# Shaping a nanobody against Stage V sporulation protein S

The target is Stage V sporulation protein S from Candidatus Desantisbacteria, or possibly one domain of it.

Target sequence: MEILKVASKSEAKSVANALLAIFQKGEQEIEMHMIGAGAVNESVKAVIIARGALVTQGRDIKITPSFMDIEIDGVKKTGIRMKVSA

Starting nanobody (VHH), numbered sequentially like the target: QVQLVESGGGLVQAGGSLRLSCAASGYTSSIEWMGWYRQAPGKERELVAGILFSLDFTYYADSVKGRFTISRDNAKNTVYLQMNSLKPEDTAVYYCAALSRRRPSRGYWGQGTQVTVSS

Structure prediction before any mutation:
Amino acid sequence: MEILKVASKSEAKSVANALLAIFQKGEQEIEMHMIGAGAVNESVKAVIIARGALVTQGRDIKITPSFMDIEIDGVKKTGIRMKVSA
Amino acid sequence: QVQLVESGGGLVQAGGSLRLSCAASGYTSSIEWMGWYRQAPGKERELVAGILFSLDFTYYADSVKGRFTISRDNAKNTVYLQMNSLKPEDTAVYYCAALSRRRPSRGYWGQGTQVTVSS
């Protein structure tokens, strides 16, 4: 399963291109990892952008979000995991 | 309620260029996404390029990056695919597809245009 880490300053268009590239290679699931509201916002936007190409191919997008523990420089933080299936 | 008509296909030598057009008619004001797909004999239909109307977003398959350009004429509800440096492996039927906000779960498709690249 491919993992995409999305930073708060990531652009939704760039993330959408990465999502589409992975799905077009035949992957059916991608896991997105985010910390903070900005990263979550851009990740949801990226999924919406990618959706157009996938729905026309008969591939319906589903999202399964969950909390995850992330460690940065020895400090535990709560992030969001979003599993994107198509 | 939406009809898509492709044009511009034909026979071209390797290294040549073609420009495909996809004209949308009917209830076109709700179209949000249009794309080009291709299908070679015995192969699955694959996404070639796409454009999202509400944002400045385009997508290209790796196999065509740097050679193909998708563009849109907003006034005519038409998208184009400029295909340069054509290779024999680009030979396929090229289909235009659109996704409308009015029917978000199923796209509209054209009938396709044949592109044949000879060596």

Every structure and effect described here comes from comparing computer predictions, and none is measured.

## CDR1 and CDR3 along the target's G52 to D60

Round 1 combines W33Y in CDR1 with S105R in CDR3. The binder's W33 rests against target G52 and A53, while S105 only grazes target V55. With both substitutions present, the binder's hold is predicted to tighten, and this design becomes the running best.

Y33 keeps the tryptophan's contacts and adds target T56, and R105 forms a salt bridge with target D60. A ring suits the exposed surface beside glycine and alanine, and a long, positive side chain suits the acid. Either substitution, or both, may supply the gain.

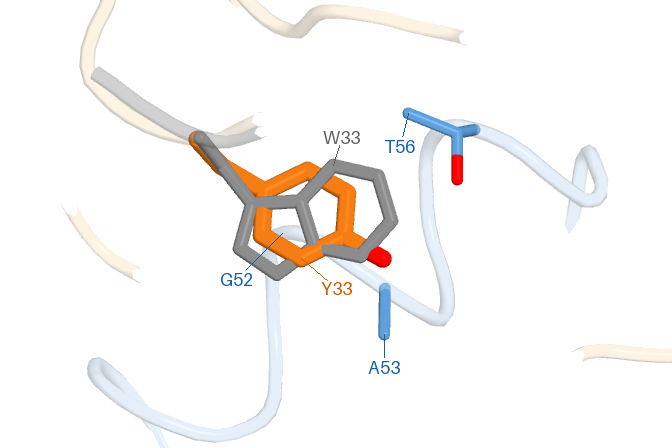
W33Y beside target G52, A53 and T56, with the old side chain gray, the new one orange and target residues blue. These views use one predicted model apiece and draw its polar contacts as dashes; the text goes by what most predictions agree on, which may be fewer bonds.

## CDR2 and the aromatic positions

Round 2 tries L52I in CDR2, where the leucine leans on target I49. The computed verdict is a loss. I52 hardly reaches I49, and contact with target T56 passes from the binder's A97 to its L99. Isoleucine branches close to the backbone, which may fit this part of the loop poorly.

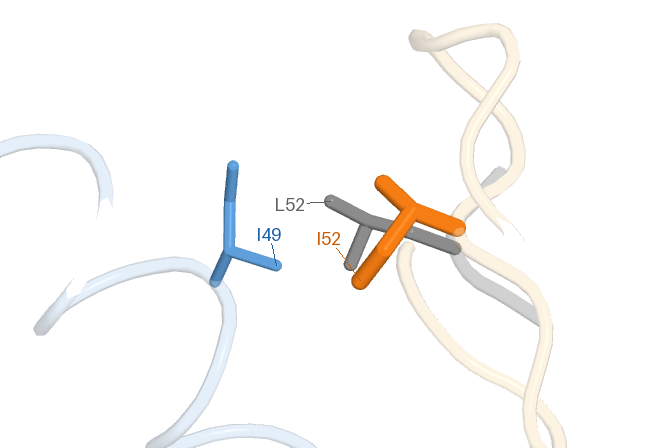
L52I next to target I49.

Round 3 makes F57V. The binder's F57 lies across target K13, A16, N17, L20 and I49. This variant's predicted binding is far weaker than that of the running best, and the model cannot place it reliably on the target. Valine is probably too small to cover the patch that the ring spans.

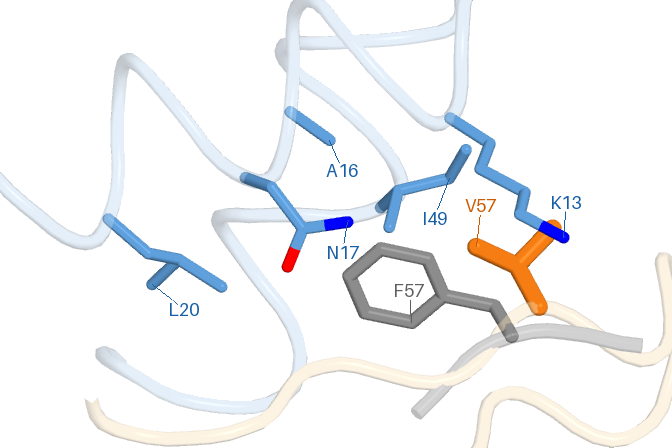
F57V with target K13, A16, N17, L20 and I49.

Round 4 pairs Y33F with L99D. Y33 covers target G52, A53 and T56, and L99 in CDR3 sits against target G52 and V55. With this pair, the hold is expected to loosen sharply, and no dependable complex emerges. Putting a charge against a nonpolar surface is a plausible cause, but the lost tyrosine hydroxyl could also matter.

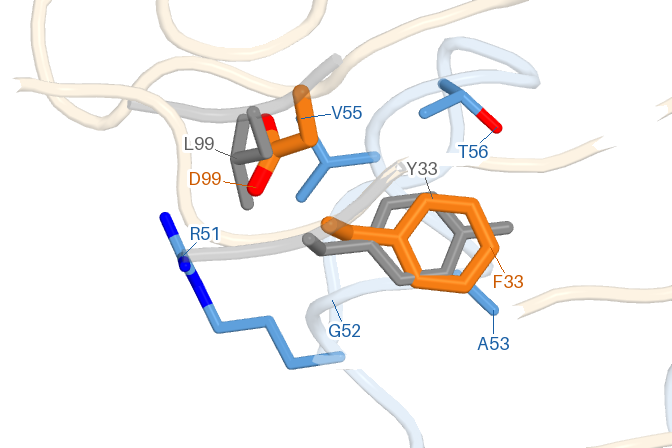
Y33F and L99D near target R51, G52, A53, V55 and T56.

Round 5 brings together F57I and T58S, replacing the ring that spans target K13, A16, N17, L20 and I49 and a threonine that brushes target N17. The predicted result is a large loss, with the binder's placement uncertain. Isoleucine, like valine, is hydrophobic but lacks a broad, flat face. That could explain the result, although T58S may share the blame.

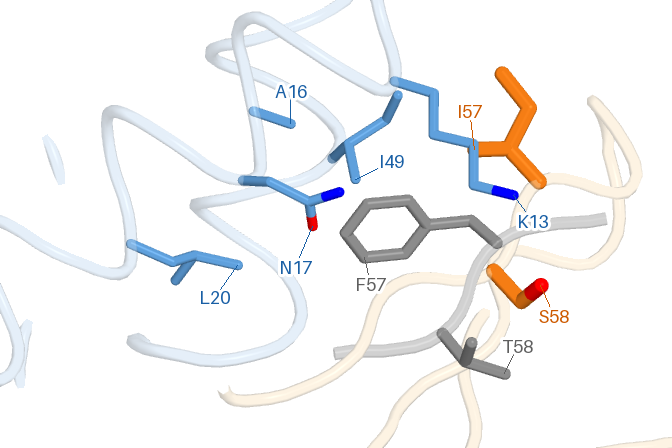
F57I and T58S with target K13, A16, N17, L20 and I49.

Round 6 tests Y33D alone, removing the ring from target G52, A53 and T56. Modelled binding falls far below that of the running best, and no credible binding geometry is found. Aspartate likely covers too little of this surface, and these target residues offer no positive charge to pair with it.

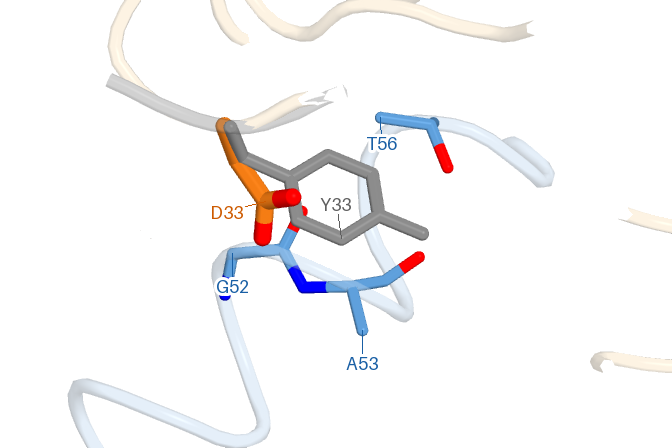
Y33D facing target G52, A53 and T56.

Round 7 exchanges two rings through Y33H and F57Y. Y33 lies on target G52, A53 and T56, and F57 on the patch around target A16 and L20. With both in place, the hold is predicted to weaken greatly, and the binder finds no settled position. Histidine is smaller and more polar than tyrosine, while Y57 may push a hydroxyl into a snug site. Whichever is responsible, keeping both positions aromatic appears insufficient.

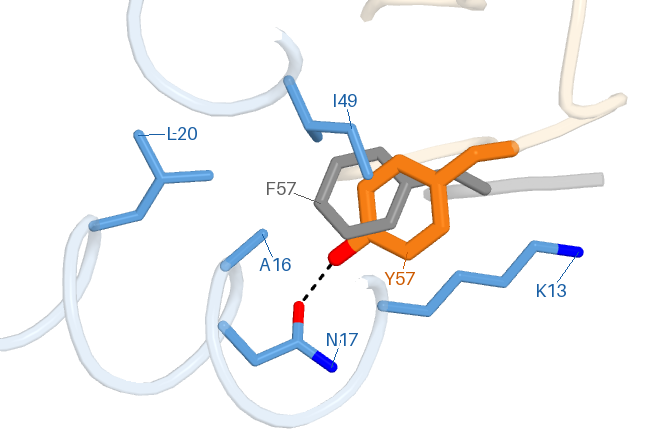
F57Y among target K13, A16, N17, L20 and I49.

## Loop contacts around the target's K13, I49 and R51

Round 8 introduces D56G in CDR2, where D56 makes a backbone hydrogen bond with target K13. The computed effect is neutral, so the running best stands. G56 has no lasting contact with the target, but the binder's L55 now makes a backbone hydrogen bond to K13. The neighbor seems to compensate, which suggests that the aspartate side chain is dispensable.

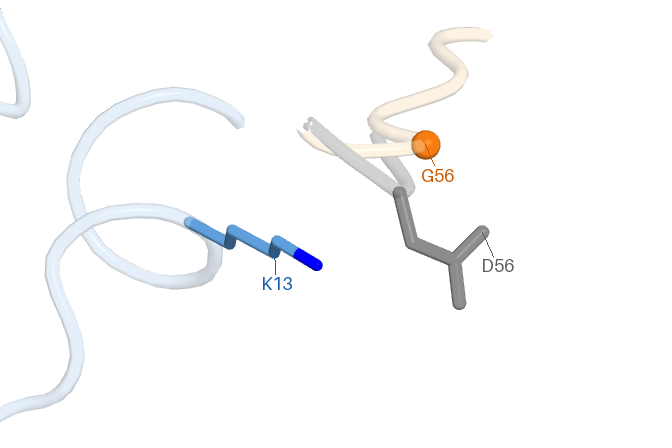
D56G near target K13.

Round 9 alters CDR3 with P104G and R105T. P104 has a backbone hydrogen bond to target R51, and R105 pairs with target D60. This variant is predicted to bind more weakly than the running best.

G104 preserves the hydrogen bond, but T105 only skims target R51 and V55, and the salt bridge is gone. The missing charge pair and a more flexible loop are both reasonable explanations.

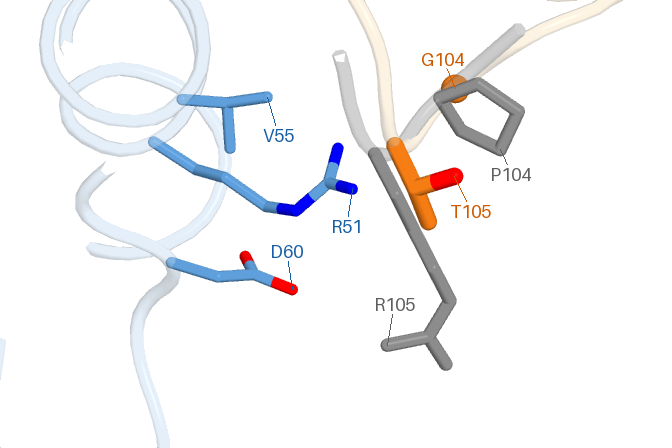
P104G and R105T with target R51, V55 and D60.

Round 10 makes P104F alone, again at the residue whose backbone bonds to target R51. With phenylalanine here, the hold is expected to loosen. F104 keeps the bond and even adds packing against R51, so the contacts do not explain the loss. Proline restricts the backbone, and its value may lie in holding CDR3 in shape.

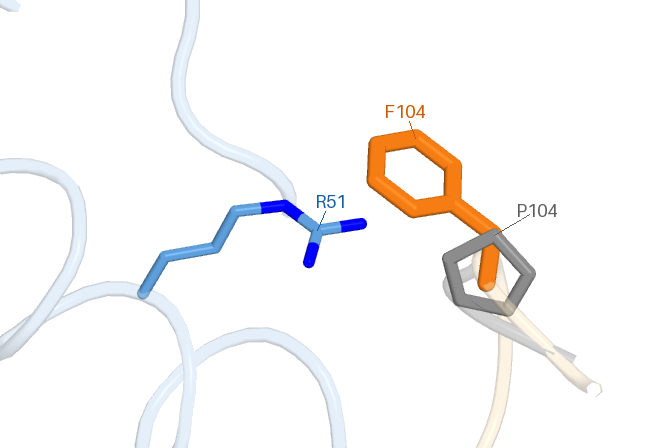
P104F beside target R51.

Round 11 tries L52A, shortening the leucine that rests on target I49. The prediction is a gain, and the substitution joins W33Y and S105R in the running best.

A52 makes only faint contact with I49, and the backbone hydrogen bond to target K13 moves from the binder's D56 to L55. Isoleucine also loses most of the I49 contact yet fares worse, so that contact cannot account for both results. A small side chain may give CDR2 room to settle.

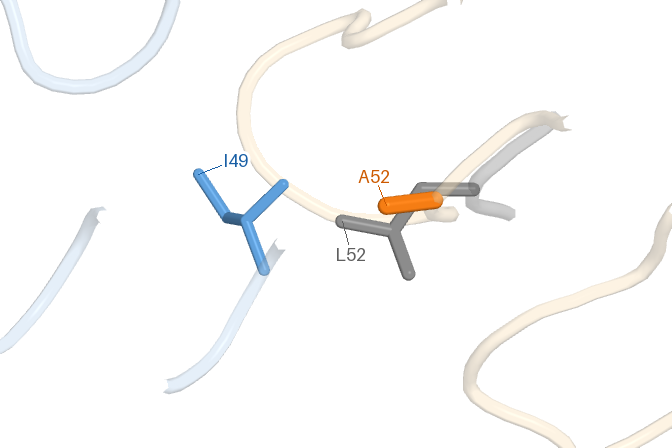
L52A next to target I49.

## CDR1, CDR2 and CDR3 along the target's helices

Round 12 tests R105V. In the model of the current running best, R105 lightly touches target R51 and V55 and shows no salt bridge to D60. The valine variant's predicted binding is weaker than that of the running best.

V105 just grazes V55. Elsewhere, the binder's E32 gains a salt bridge with target R51 and its L99 meets target G52, without making up the difference. Arginine's reach and charge probably help near D60, even though the pairing comes and goes between models.

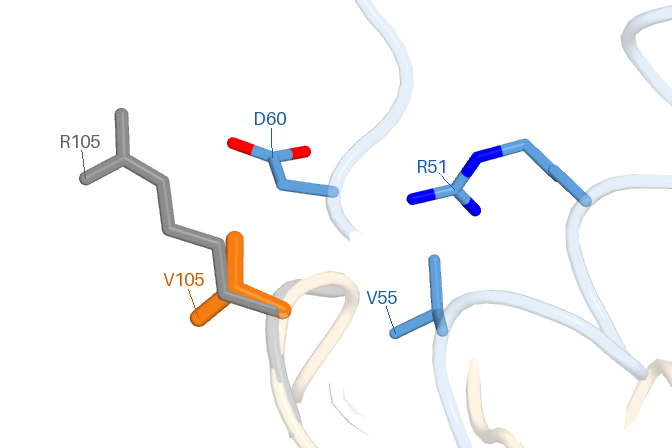
R105V with target R51, V55 and D60.

Round 13 combines Y33E and T58Y. Y33 covers target G52, A53 and T56, and T58 now has a backbone hydrogen bond to target N17. With these substitutions, the hold is predicted to slacken severely, leaving no trustworthy model of the complex. The result echoes Y33D and suggests that an acid is unwelcome here, though the bulky Y58 may also interfere.

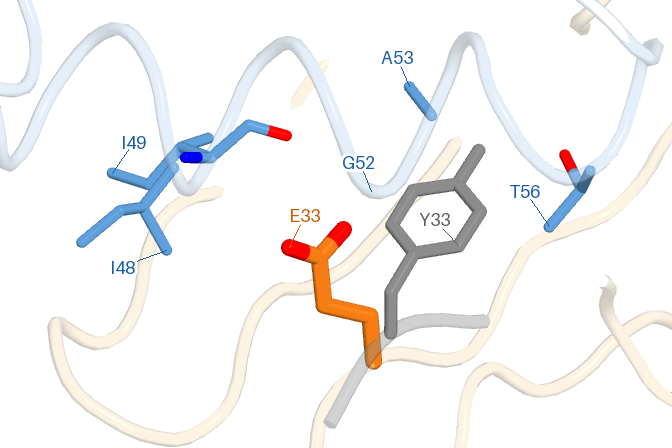
Y33E near target I48, I49, G52, A53 and T56.

Round 14 pairs E32L in CDR1 with A97I in CDR3. E32 is in slight contact with target R51, and A97 fits against target T56. The computed verdict is a large loss, with no reliable docking position. Leucine cannot pair with the arginine, and isoleucine may crowd T56, which the binder's Y33, Y37 and W109 also surround. The two effects cannot be separated.

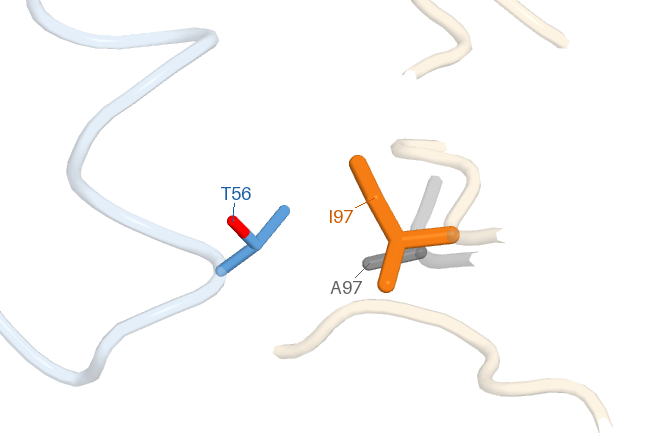
A97I facing target T56.

Round 15 makes S54A in CDR2, where the serine just brushes target I49. Modelled binding is stronger than that of the running best, so S54A is carried forward.

A54 itself remains at the fringe of I49. However, the binder's A52 now packs against I49 and its L99 against target G52, while T58 loses its backbone bond to target N17. Removing a hydroxyl beside a hydrophobic residue may let the loop sit closer, making the benefit largely indirect.

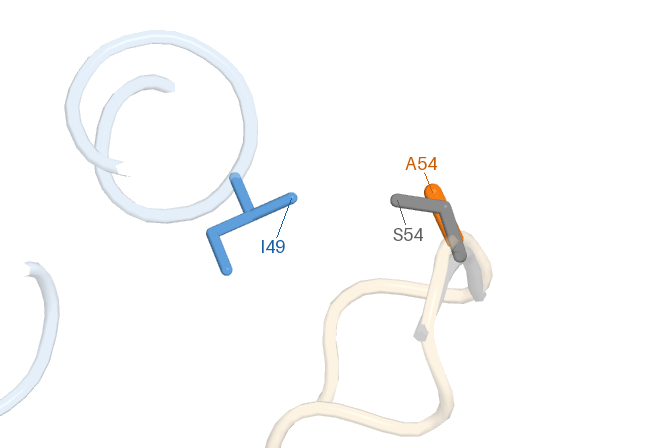
S54A next to target I49.

Round 16 joins L55V with P104L. L55 rests on target I49 and bonds through its backbone to target K13, while the backbone of P104 bonds to target R51. With the pair present, the hold is expected to loosen considerably.

V55 in the binder still meets I49, and L104 keeps the R51 bond. The K13 bond returns to D56, and T58 regains its bond to target N17. Packing is lost between binder A52 and target I49, binder Y59 and target A21, and binder A97 and target T56. Such scattered losses suggest that the whole binder shifts.

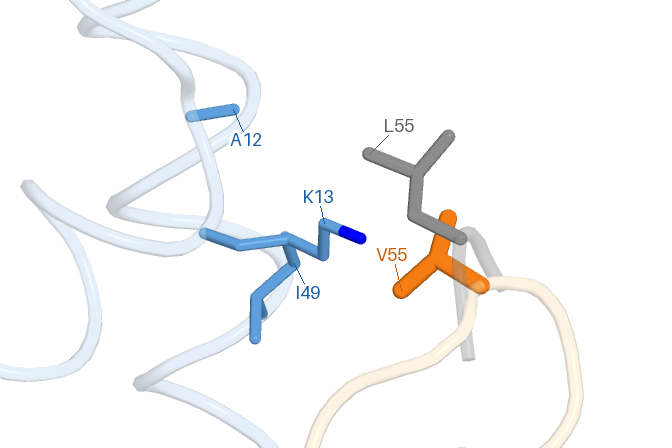
L55V with target A12, K13 and I49.

Round 17 combines L55V with R105T, changing the leucine at target K13 and I49 and the arginine that is again paired with target D60. The prediction is a large loss.

The binder's V55 retains I49 but cedes the K13 bond to D56, and T105 gives up the salt bridge for glancing contact with target R51 and V55. The packing of binder A52, Y59 and A97 is lost as in round 16. This repetition points to the shorter, branched valine as a cause, although L55V is never tested alone.

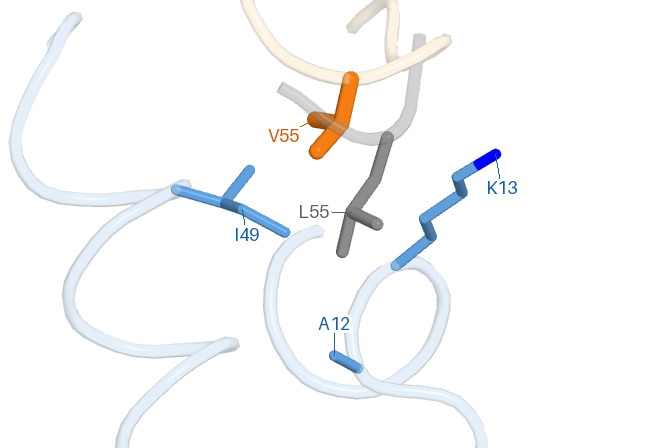
L55V, from the variant with R105T, near target A12, K13 and I49.

## The whole interface

The best design overall comes from round 15 and carries W33Y, L52A, S54A and S105R. Its interface is modelled with confidence, and it is predicted to bind far better than the starting nanobody.

Final sequence: QVQLVESGGGLVQAGGSLRLSCAASGYTSSIEYMGWYRQAPGKERELVAGIAFALDFTYYADSVKGRFTISRDNAKNTVYLQMNSLKPEDTAVYYCAALSRRRPRRGYWGQGTQVTVSS

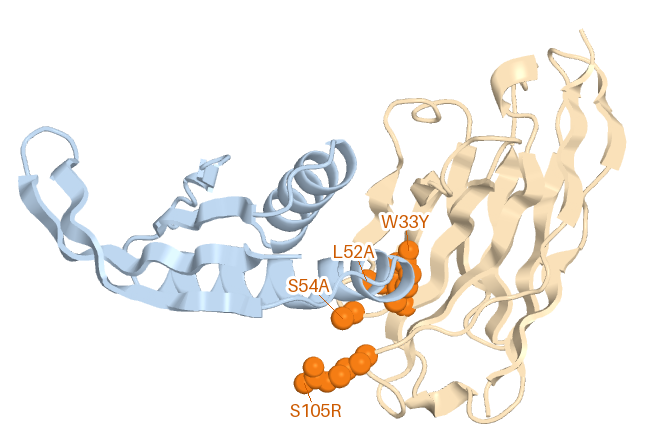
The final complex, with the target pale blue, the binder pale orange and the side chains that differ from the start as orange spheres.

The predictions favor a binder that lays rings on this target's helices: phenylalanine at binder position 57 over the patch around target A16, L20 and I49, and tyrosine at position 33 over target G52, A53 and T56. Near target I49, they favor alanine at binder positions 52 and 54 and keeping leucine at 55, while position 56 tolerates glycine. In CDR3, they favor proline at 104 and arginine at 105, within reach of target D60.

The binder's E32, paired with target R51, and its nonpolar A97 and L99 seem worth keeping, though they are changed only in combinations. Binder Y37, L47, Y59 and W109 also support the modelled interface but go untested. Y37 notably hydrogen bonds to target T56 and the backbone of target A53.

The predictions argue against acids at binder position 33, smaller aliphatic residues at 57, isoleucine at 52, replacing the proline at 104, and short, uncharged residues at 105.